Tuning a minibinder for the glycine cleavage system H protein

The target is the bacterial glycine cleavage system H protein: MAYPDDRKYTKDHEWVRISGDMAEVGITDFAQQQLGDVVYMELPDVGATLTAGQSFGSIESVKAVSELFAPVSGEVVEVNAPLKDHPEAVNKSPHDAWMLKVRISNPGDAAGLLDSAQYQGLLG

The starting binder is: SERERVIRFLERVLRKKRIRAEKFLRRLRESRFDWFIDGDRLRVRIDGEPVLQLRLSEEELEELR

Here is the predicted structure of the unmutated complex.
Amino acid sequence: MAYPDDRKYTKDHEWVRISGDMAEVGITDFAQQQLGDVVYMELPDVGATLTAGQSFGSIESVKAVSELFAPVSGEVVEVNAPLKDHPEAVNKSPHDAWMLKVRISNPGDAAGLLDSAQYQGLLG
Amino acid sequence: SERERVIRFLERVLRKKRIRAEKFLRRLRESRFDWFIDGDRLRVRIDGEPVLQLRLSEEELEELR
């Protein structure tokens, strides 16, 4: 239920937690509820270039498939390999289950993102 | 048929995006589904439940119309 204040959100239900020029990316509690039991995810390799708003991968549950969209542009510097091996962690602790760490290439990308209150308002 | 057209379209798009979708496509073939465009997003639902979200190119959006 709680959507932490330490990060920003997208209308596609991703979160991004920014510290300096680095960002962690995952999906929200709402997204994991809509998906159901997550069974697979496709994530980019370290070194991949992300463009804000474009697909960076996909997530598959027992009932649904969705592309995952980059909240910010940048270079992938780490992928959470343990999460790929145990994707159910996304359901258990979605806001702790970071998928990627990204070195941000365009700091202005954060200006278009939603804070917690705005995101919760989107959910209605 | 429109249903067959949409399923073939989805199969082609998912393959192009390299998304594993055999389980999903089987489920679509066995179910009643609807779909709609939200901006550049294609959303598919089975019995009101969201089951697929994809971003489409302009050409893909036009093809589906």

Nothing here was tested at the bench; every structure and every effect on binding is a model's prediction.

Step 1. The template, our best design so far, begins as the starting binder. Its K17 forms a salt bridge with target E67, and its L52 rests against target V65. How does predicted affinity change with K17Y and L52Y?

Result: It falls sharply. The model cannot place this variant reliably, so its contacts are unknown. Lost charge pairing or added bulk could be responsible, and we keep the template.

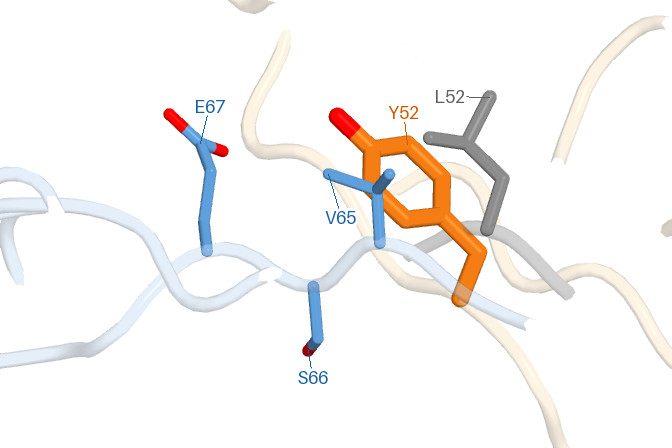
L52Y near target V65, S66 and E67, with the old side chain gray, the new one orange and target residues blue. Here and below, any dashes link polar atoms that lie close in one sampled model; the discussion ignores those that don't recur across predictions.

Step 2. Binder R27 hydrogen-bonds to the backbone of target K63. R55, in the binder's third strand, bonds to target G53, Q54 and E67 and touches F69. What do R27Q and R55P mean for binding?

Result: Predicted binding is greatly reduced, again without a trustworthy pose. Proline lacks a backbone NH and may disrupt the strand's pairing with the target, though this step cannot separate the mutations. Both are dropped.

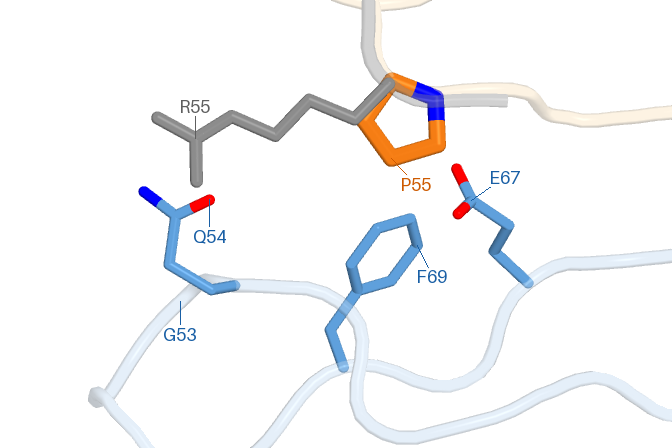
R55P laid onto the earlier design's pose, near target G53, Q54, E67 and F69.

Step 3. F24, in the binder's second helix, has no consistent contact with the target. Is binding impaired by F24H?

Result: Not at all; it is predicted to be greatly enhanced. H24 nestles against target E60, K63, A64 and V65 and hydrogen-bonds to the backbone of S61, V62 and A64. Its ring nitrogens likely satisfy exposed backbone groups as phenylalanine cannot. This becomes the template.

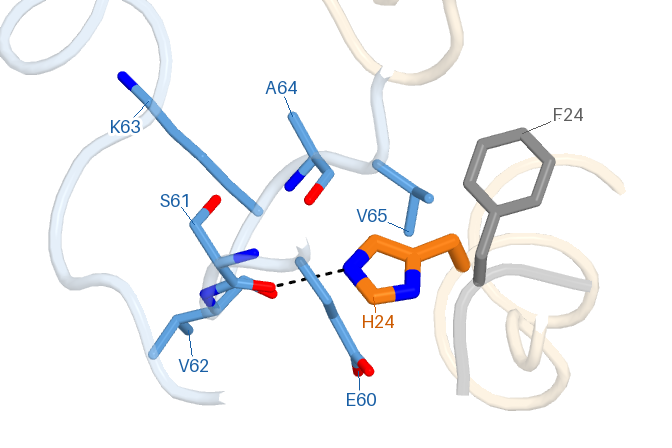
F24H beside target residues E60 through V65.

Step 4. Binder L54, in the third strand, lies against target E67. What happens to predicted affinity with L54M?

Result: It holds steady. Methionine makes the same contact, suggesting that either greasy side chain serves. The template keeps leucine.

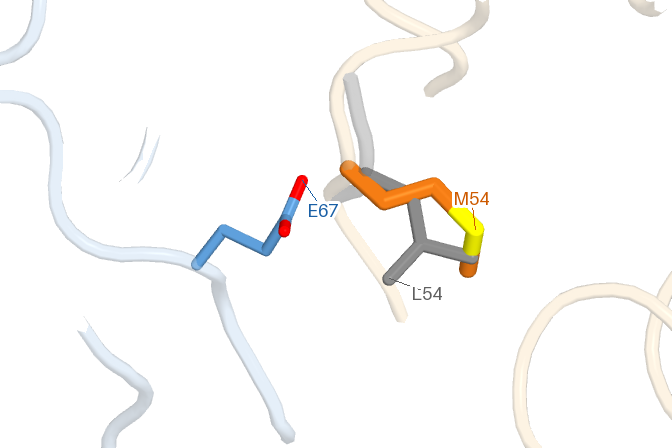
L54M beside target E67.

Step 5. R41, in the binder's second strand, forms a salt bridge with target D12 and leans on F69. What is the binding consequence of R41V?

Result: Predicted binding is reduced. Valine makes no lasting contact, probably being too short, and has no charge to offer D12. Binder L54 also loses touch with target E67. R41 stays.

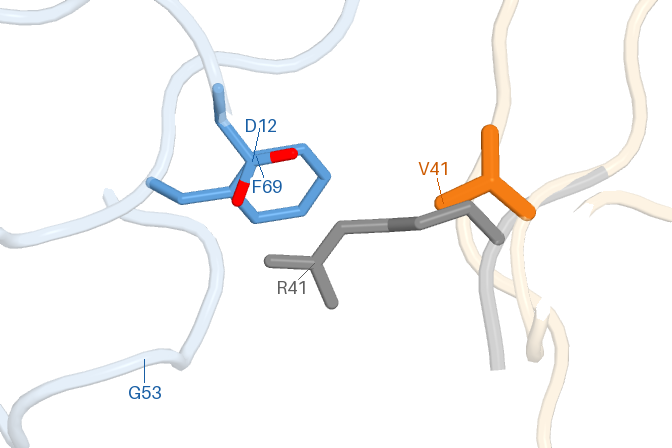
R41V with target D12, G53 and F69.

Step 6. Binder H24 bonds to the target backbone along S61 to A64, and R27 to that of K63. Do H24Y and R27Y impair binding?

Result: Yes, severely, the model predicts. Y24 keeps most of histidine's contacts and adds a hydrogen bond to target E60, but loses the one to V62. Y27 only grazes V62. The larger ring at 24 may fit poorly, but either mutation could contribute, and neither is kept.

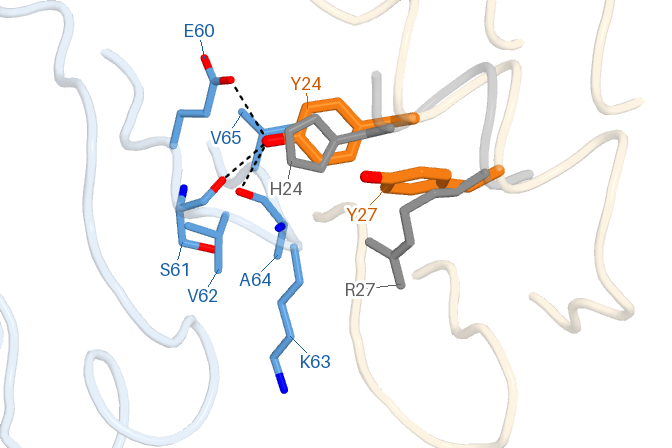
H24Y and R27Y beside target residues E60 through V65.

Step 7. Binder L54 touches target E67, while R55 contacts target Q54 and F69 and bonds to E67 through its backbone. Where does predicted affinity go with L54F and R55S?

Result: It rises. F54 still lies against E67. S55 gives up Q54, keeps the backbone bond and the F69 contact, and adds a hydrogen bond to E67. A small hydroxyl may suit this spot, or the ring may cover E67 better. Both enter the template.

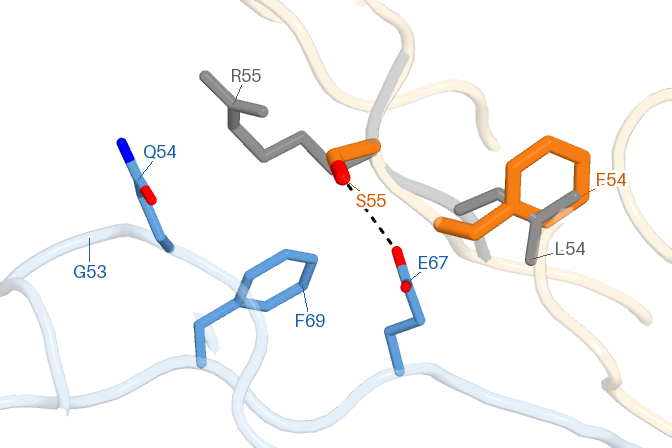
R55S and L54F with target G53, Q54, E67 and F69.

Step 8. K16, in the binder's first helix, makes no regular target contact. What does K16E do to binding?

Result: Predicted binding is essentially unaltered. Glutamate makes no contact either, which likely explains why reversing the charge matters little. The template is unchanged.

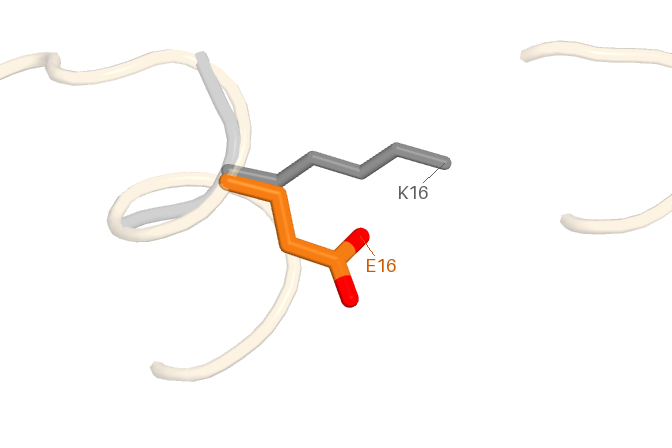
K16E, with no target residue close enough to draw.

Step 9. Binder H24 bonds to the backbone of target S61, V62 and A64, and V51 pairs backbone to backbone with target V65. Is binding impaired by H24F and V51Y?

Result: Yes, heavily, in the prediction. F24 still touches the target but forms no hydrogen bonds. Y51 keeps the pairing and meets target K63, which loses its bonds to binder R27 and E49. Undoing step 3 plausibly hurts, and tyrosine may add to the cost. We discard both.

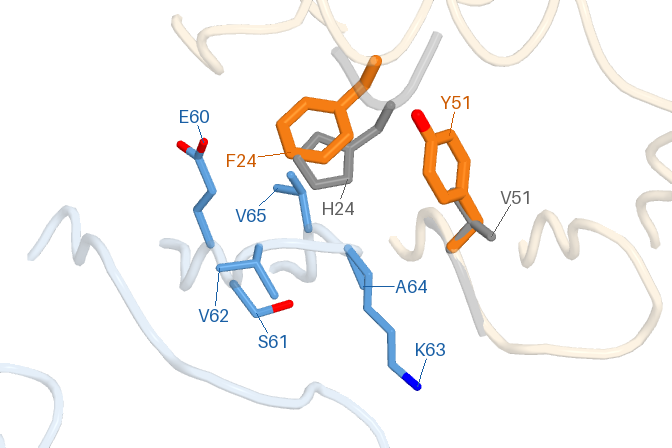
H24F and V51Y beside target residues E60 through V65.

Step 10. Binder R41 now engages target D12, F69 and the G53 backbone, and P50 sits against target Q34. How does predicted affinity respond to R41V and P50Y?

Result: It falls. V41 retains only F69, Y50 merely brushes the target, and binder Q53 loses its hydrogen bond to target S66. R41V alone was costly in step 5, so tyrosine's share is unclear. The template stands.

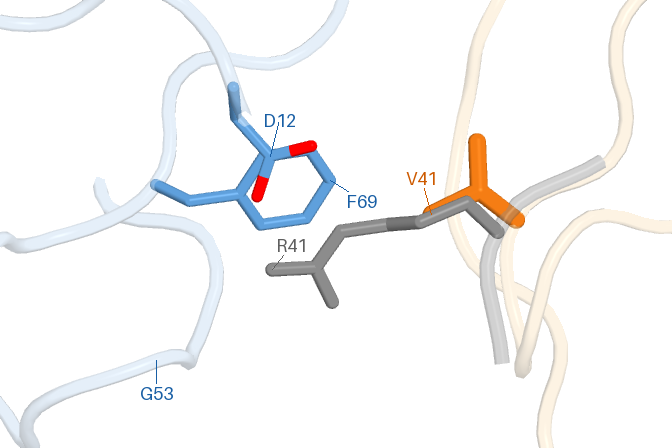
R41V near target D12, G53 and F69.

Step 11. I19, in a binder loop, touches target S58 and E67, and binder S55 hydrogen-bonds to E67. What do I19S and S55Q mean for binding?

Result: Predicted binding is much reduced. S19 scarcely reaches the target. Q55 trades serine's side-chain bond to E67 for bonds to target Q54 and S55, while binder H24 loses several contacts. Losing isoleucine's bulk may unsettle the interface, though neither mutation is isolated. Neither carries forward.

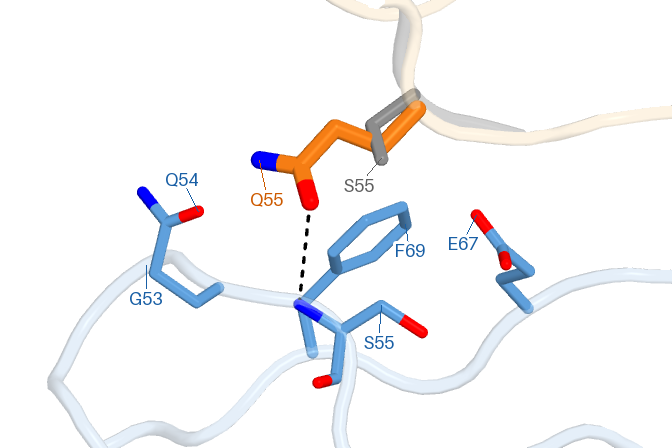
Binder S55Q with target G53, Q54, S55, E67 and F69.

Step 12. Binder R41 still links target D12, G53 and F69. Does R41W impair binding?

Result: Yes, the predicted loss is large. Tryptophan contacts D12, E67 and F69 and even hydrogen-bonds to D12, but the salt bridges to D12 from both R41 and binder R43 disappear. As with valine, the missing charge probably matters, and bulk may worsen things. We keep arginine.

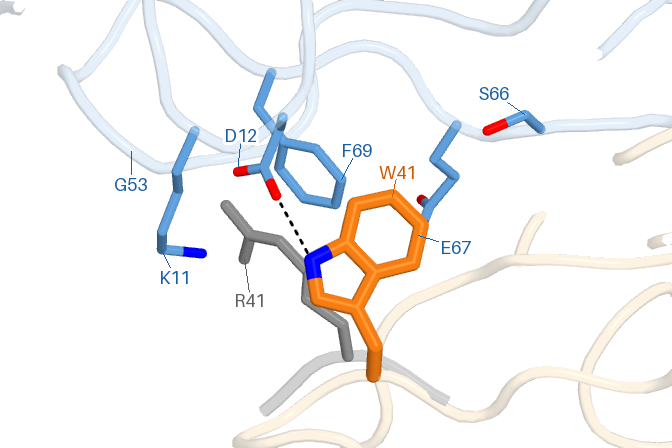
R41W among target K11, D12, G53, S66, E67 and F69.

Step 13. R3, in the binder's first helix, has no stable target contact, and P50 touches target Q34. How does predicted affinity change with R3Q and P50L?

Result: It rises. Q3 stays clear of the target and L50 still meets Q34, so the contacts do not explain the gain. Leucine may suit the strand better than proline, but it is not tested alone. Both join the template.

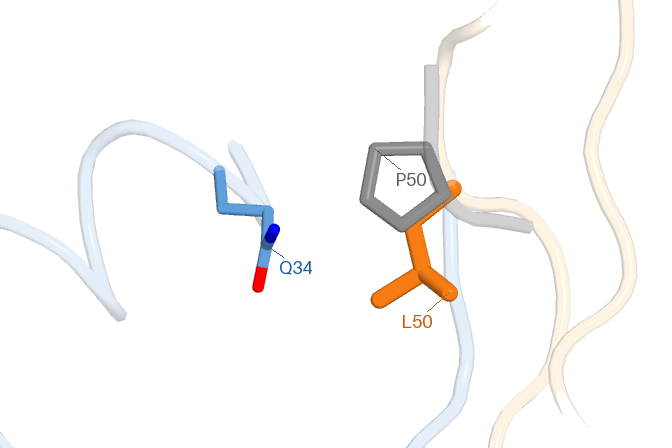
P50L beside target Q34.

Step 14. Binder H24 holds the target's E60 to V65 stretch, and R41 bonds to target D12 and G53. What is the binding consequence of H24L and R41M?

Result: Predicted binding is greatly reduced. L24 touches only V65 and M41 only F69. These greasy side chains apparently cannot replace the polar bonds, and both are dropped.

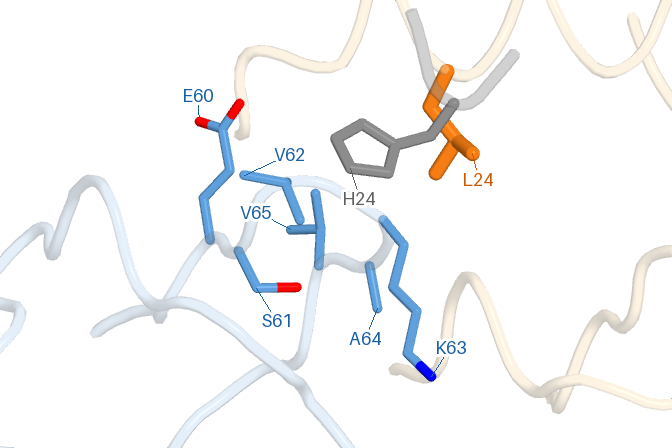
H24L beside target residues E60 through V65.

Step 15. Binder R20 touches target Y40 and forms a salt bridge with E60. Binder Q53 pairs with the backbone of target V65 and E67 and hydrogen-bonds to S66. Is binding impaired by R20L and Q53H?

Result: No, it is predicted to be preserved. L20 only skims E60, while H53 keeps glutamine's bonds and adds one to target D12. Binder H24 loses its V62 bond, and L52 its V65 contact. Gains and losses may cancel, and the template stays.

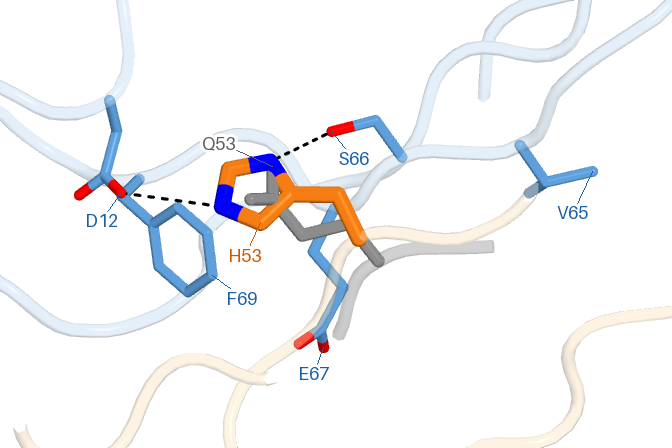
Q53H with target D12, V65, S66, E67 and F69.

Step 16. Binder R27 rests against target K63 and bonds to its backbone. What happens to predicted affinity with R27Q alone?

Result: It holds steady, although Q27 hardly reaches K63 and binder I19 loses contact with target S58. The K63 bond seems dispensable here, pointing to R55P as the likelier problem in step 2, albeit on an earlier template. R27 is retained.

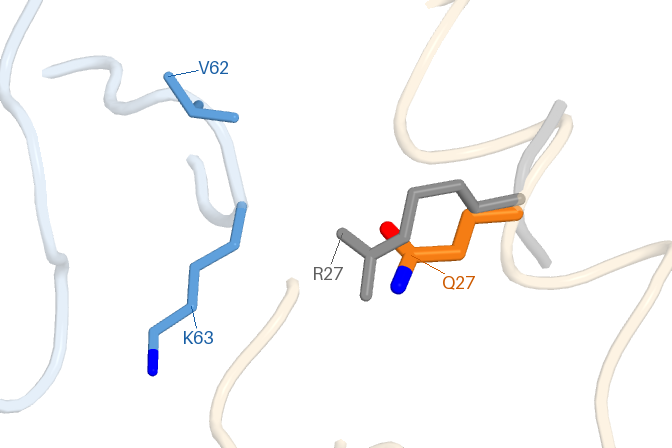
R27Q near target V62 and K63.

The best design comes from step 13 and carries R3Q, F24H, P50L, L54F and R55S. It has a confidently modelled interface and is predicted to bind far better than the start.

Its sequence is: SEQERVIRFLERVLRKKRIRAEKHLRRLRESRFDWFIDGDRLRVRIDGELVLQFSLSEEELEELR

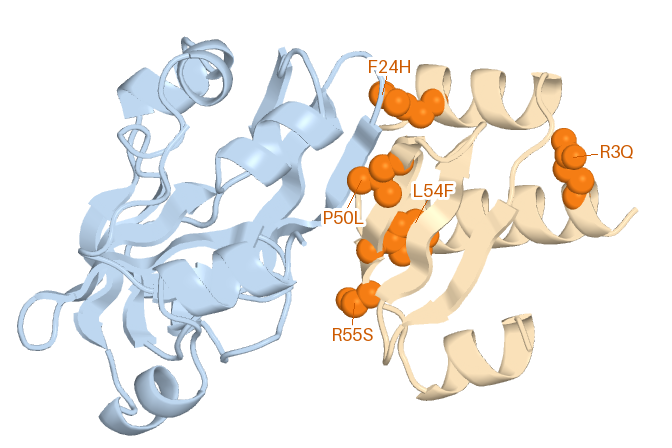
The final complex, with the target pale blue, the binder pale orange and side chains that differ from the start as orange spheres.

So what does this target want? The predictions favor a binder strand, positions 51 to 55, paired with target V65 to E67 and flanked by specific polar contacts. Histidine at 24, bonding to the backbone of target S61, V62 and A64, gives the clearest gain. Arginine at 41 supplies reach and a positive charge for target D12.

Along the strand, the predictions favor leucine at 50, a hydrophobic residue at 54 and serine at 55, though these gains come from paired mutations. K17, I19, V51 and L52 are worth keeping on similarly indirect evidence. Positions 16 and 27 look more forgiving, as do 20 and 53 when changed together.

The things to avoid are purely greasy or larger residues at 24, uncharged ones at 41 and, probably, proline at 55. Extra bulk is no substitute for well-placed hydrogen bonds and salt bridges in these models.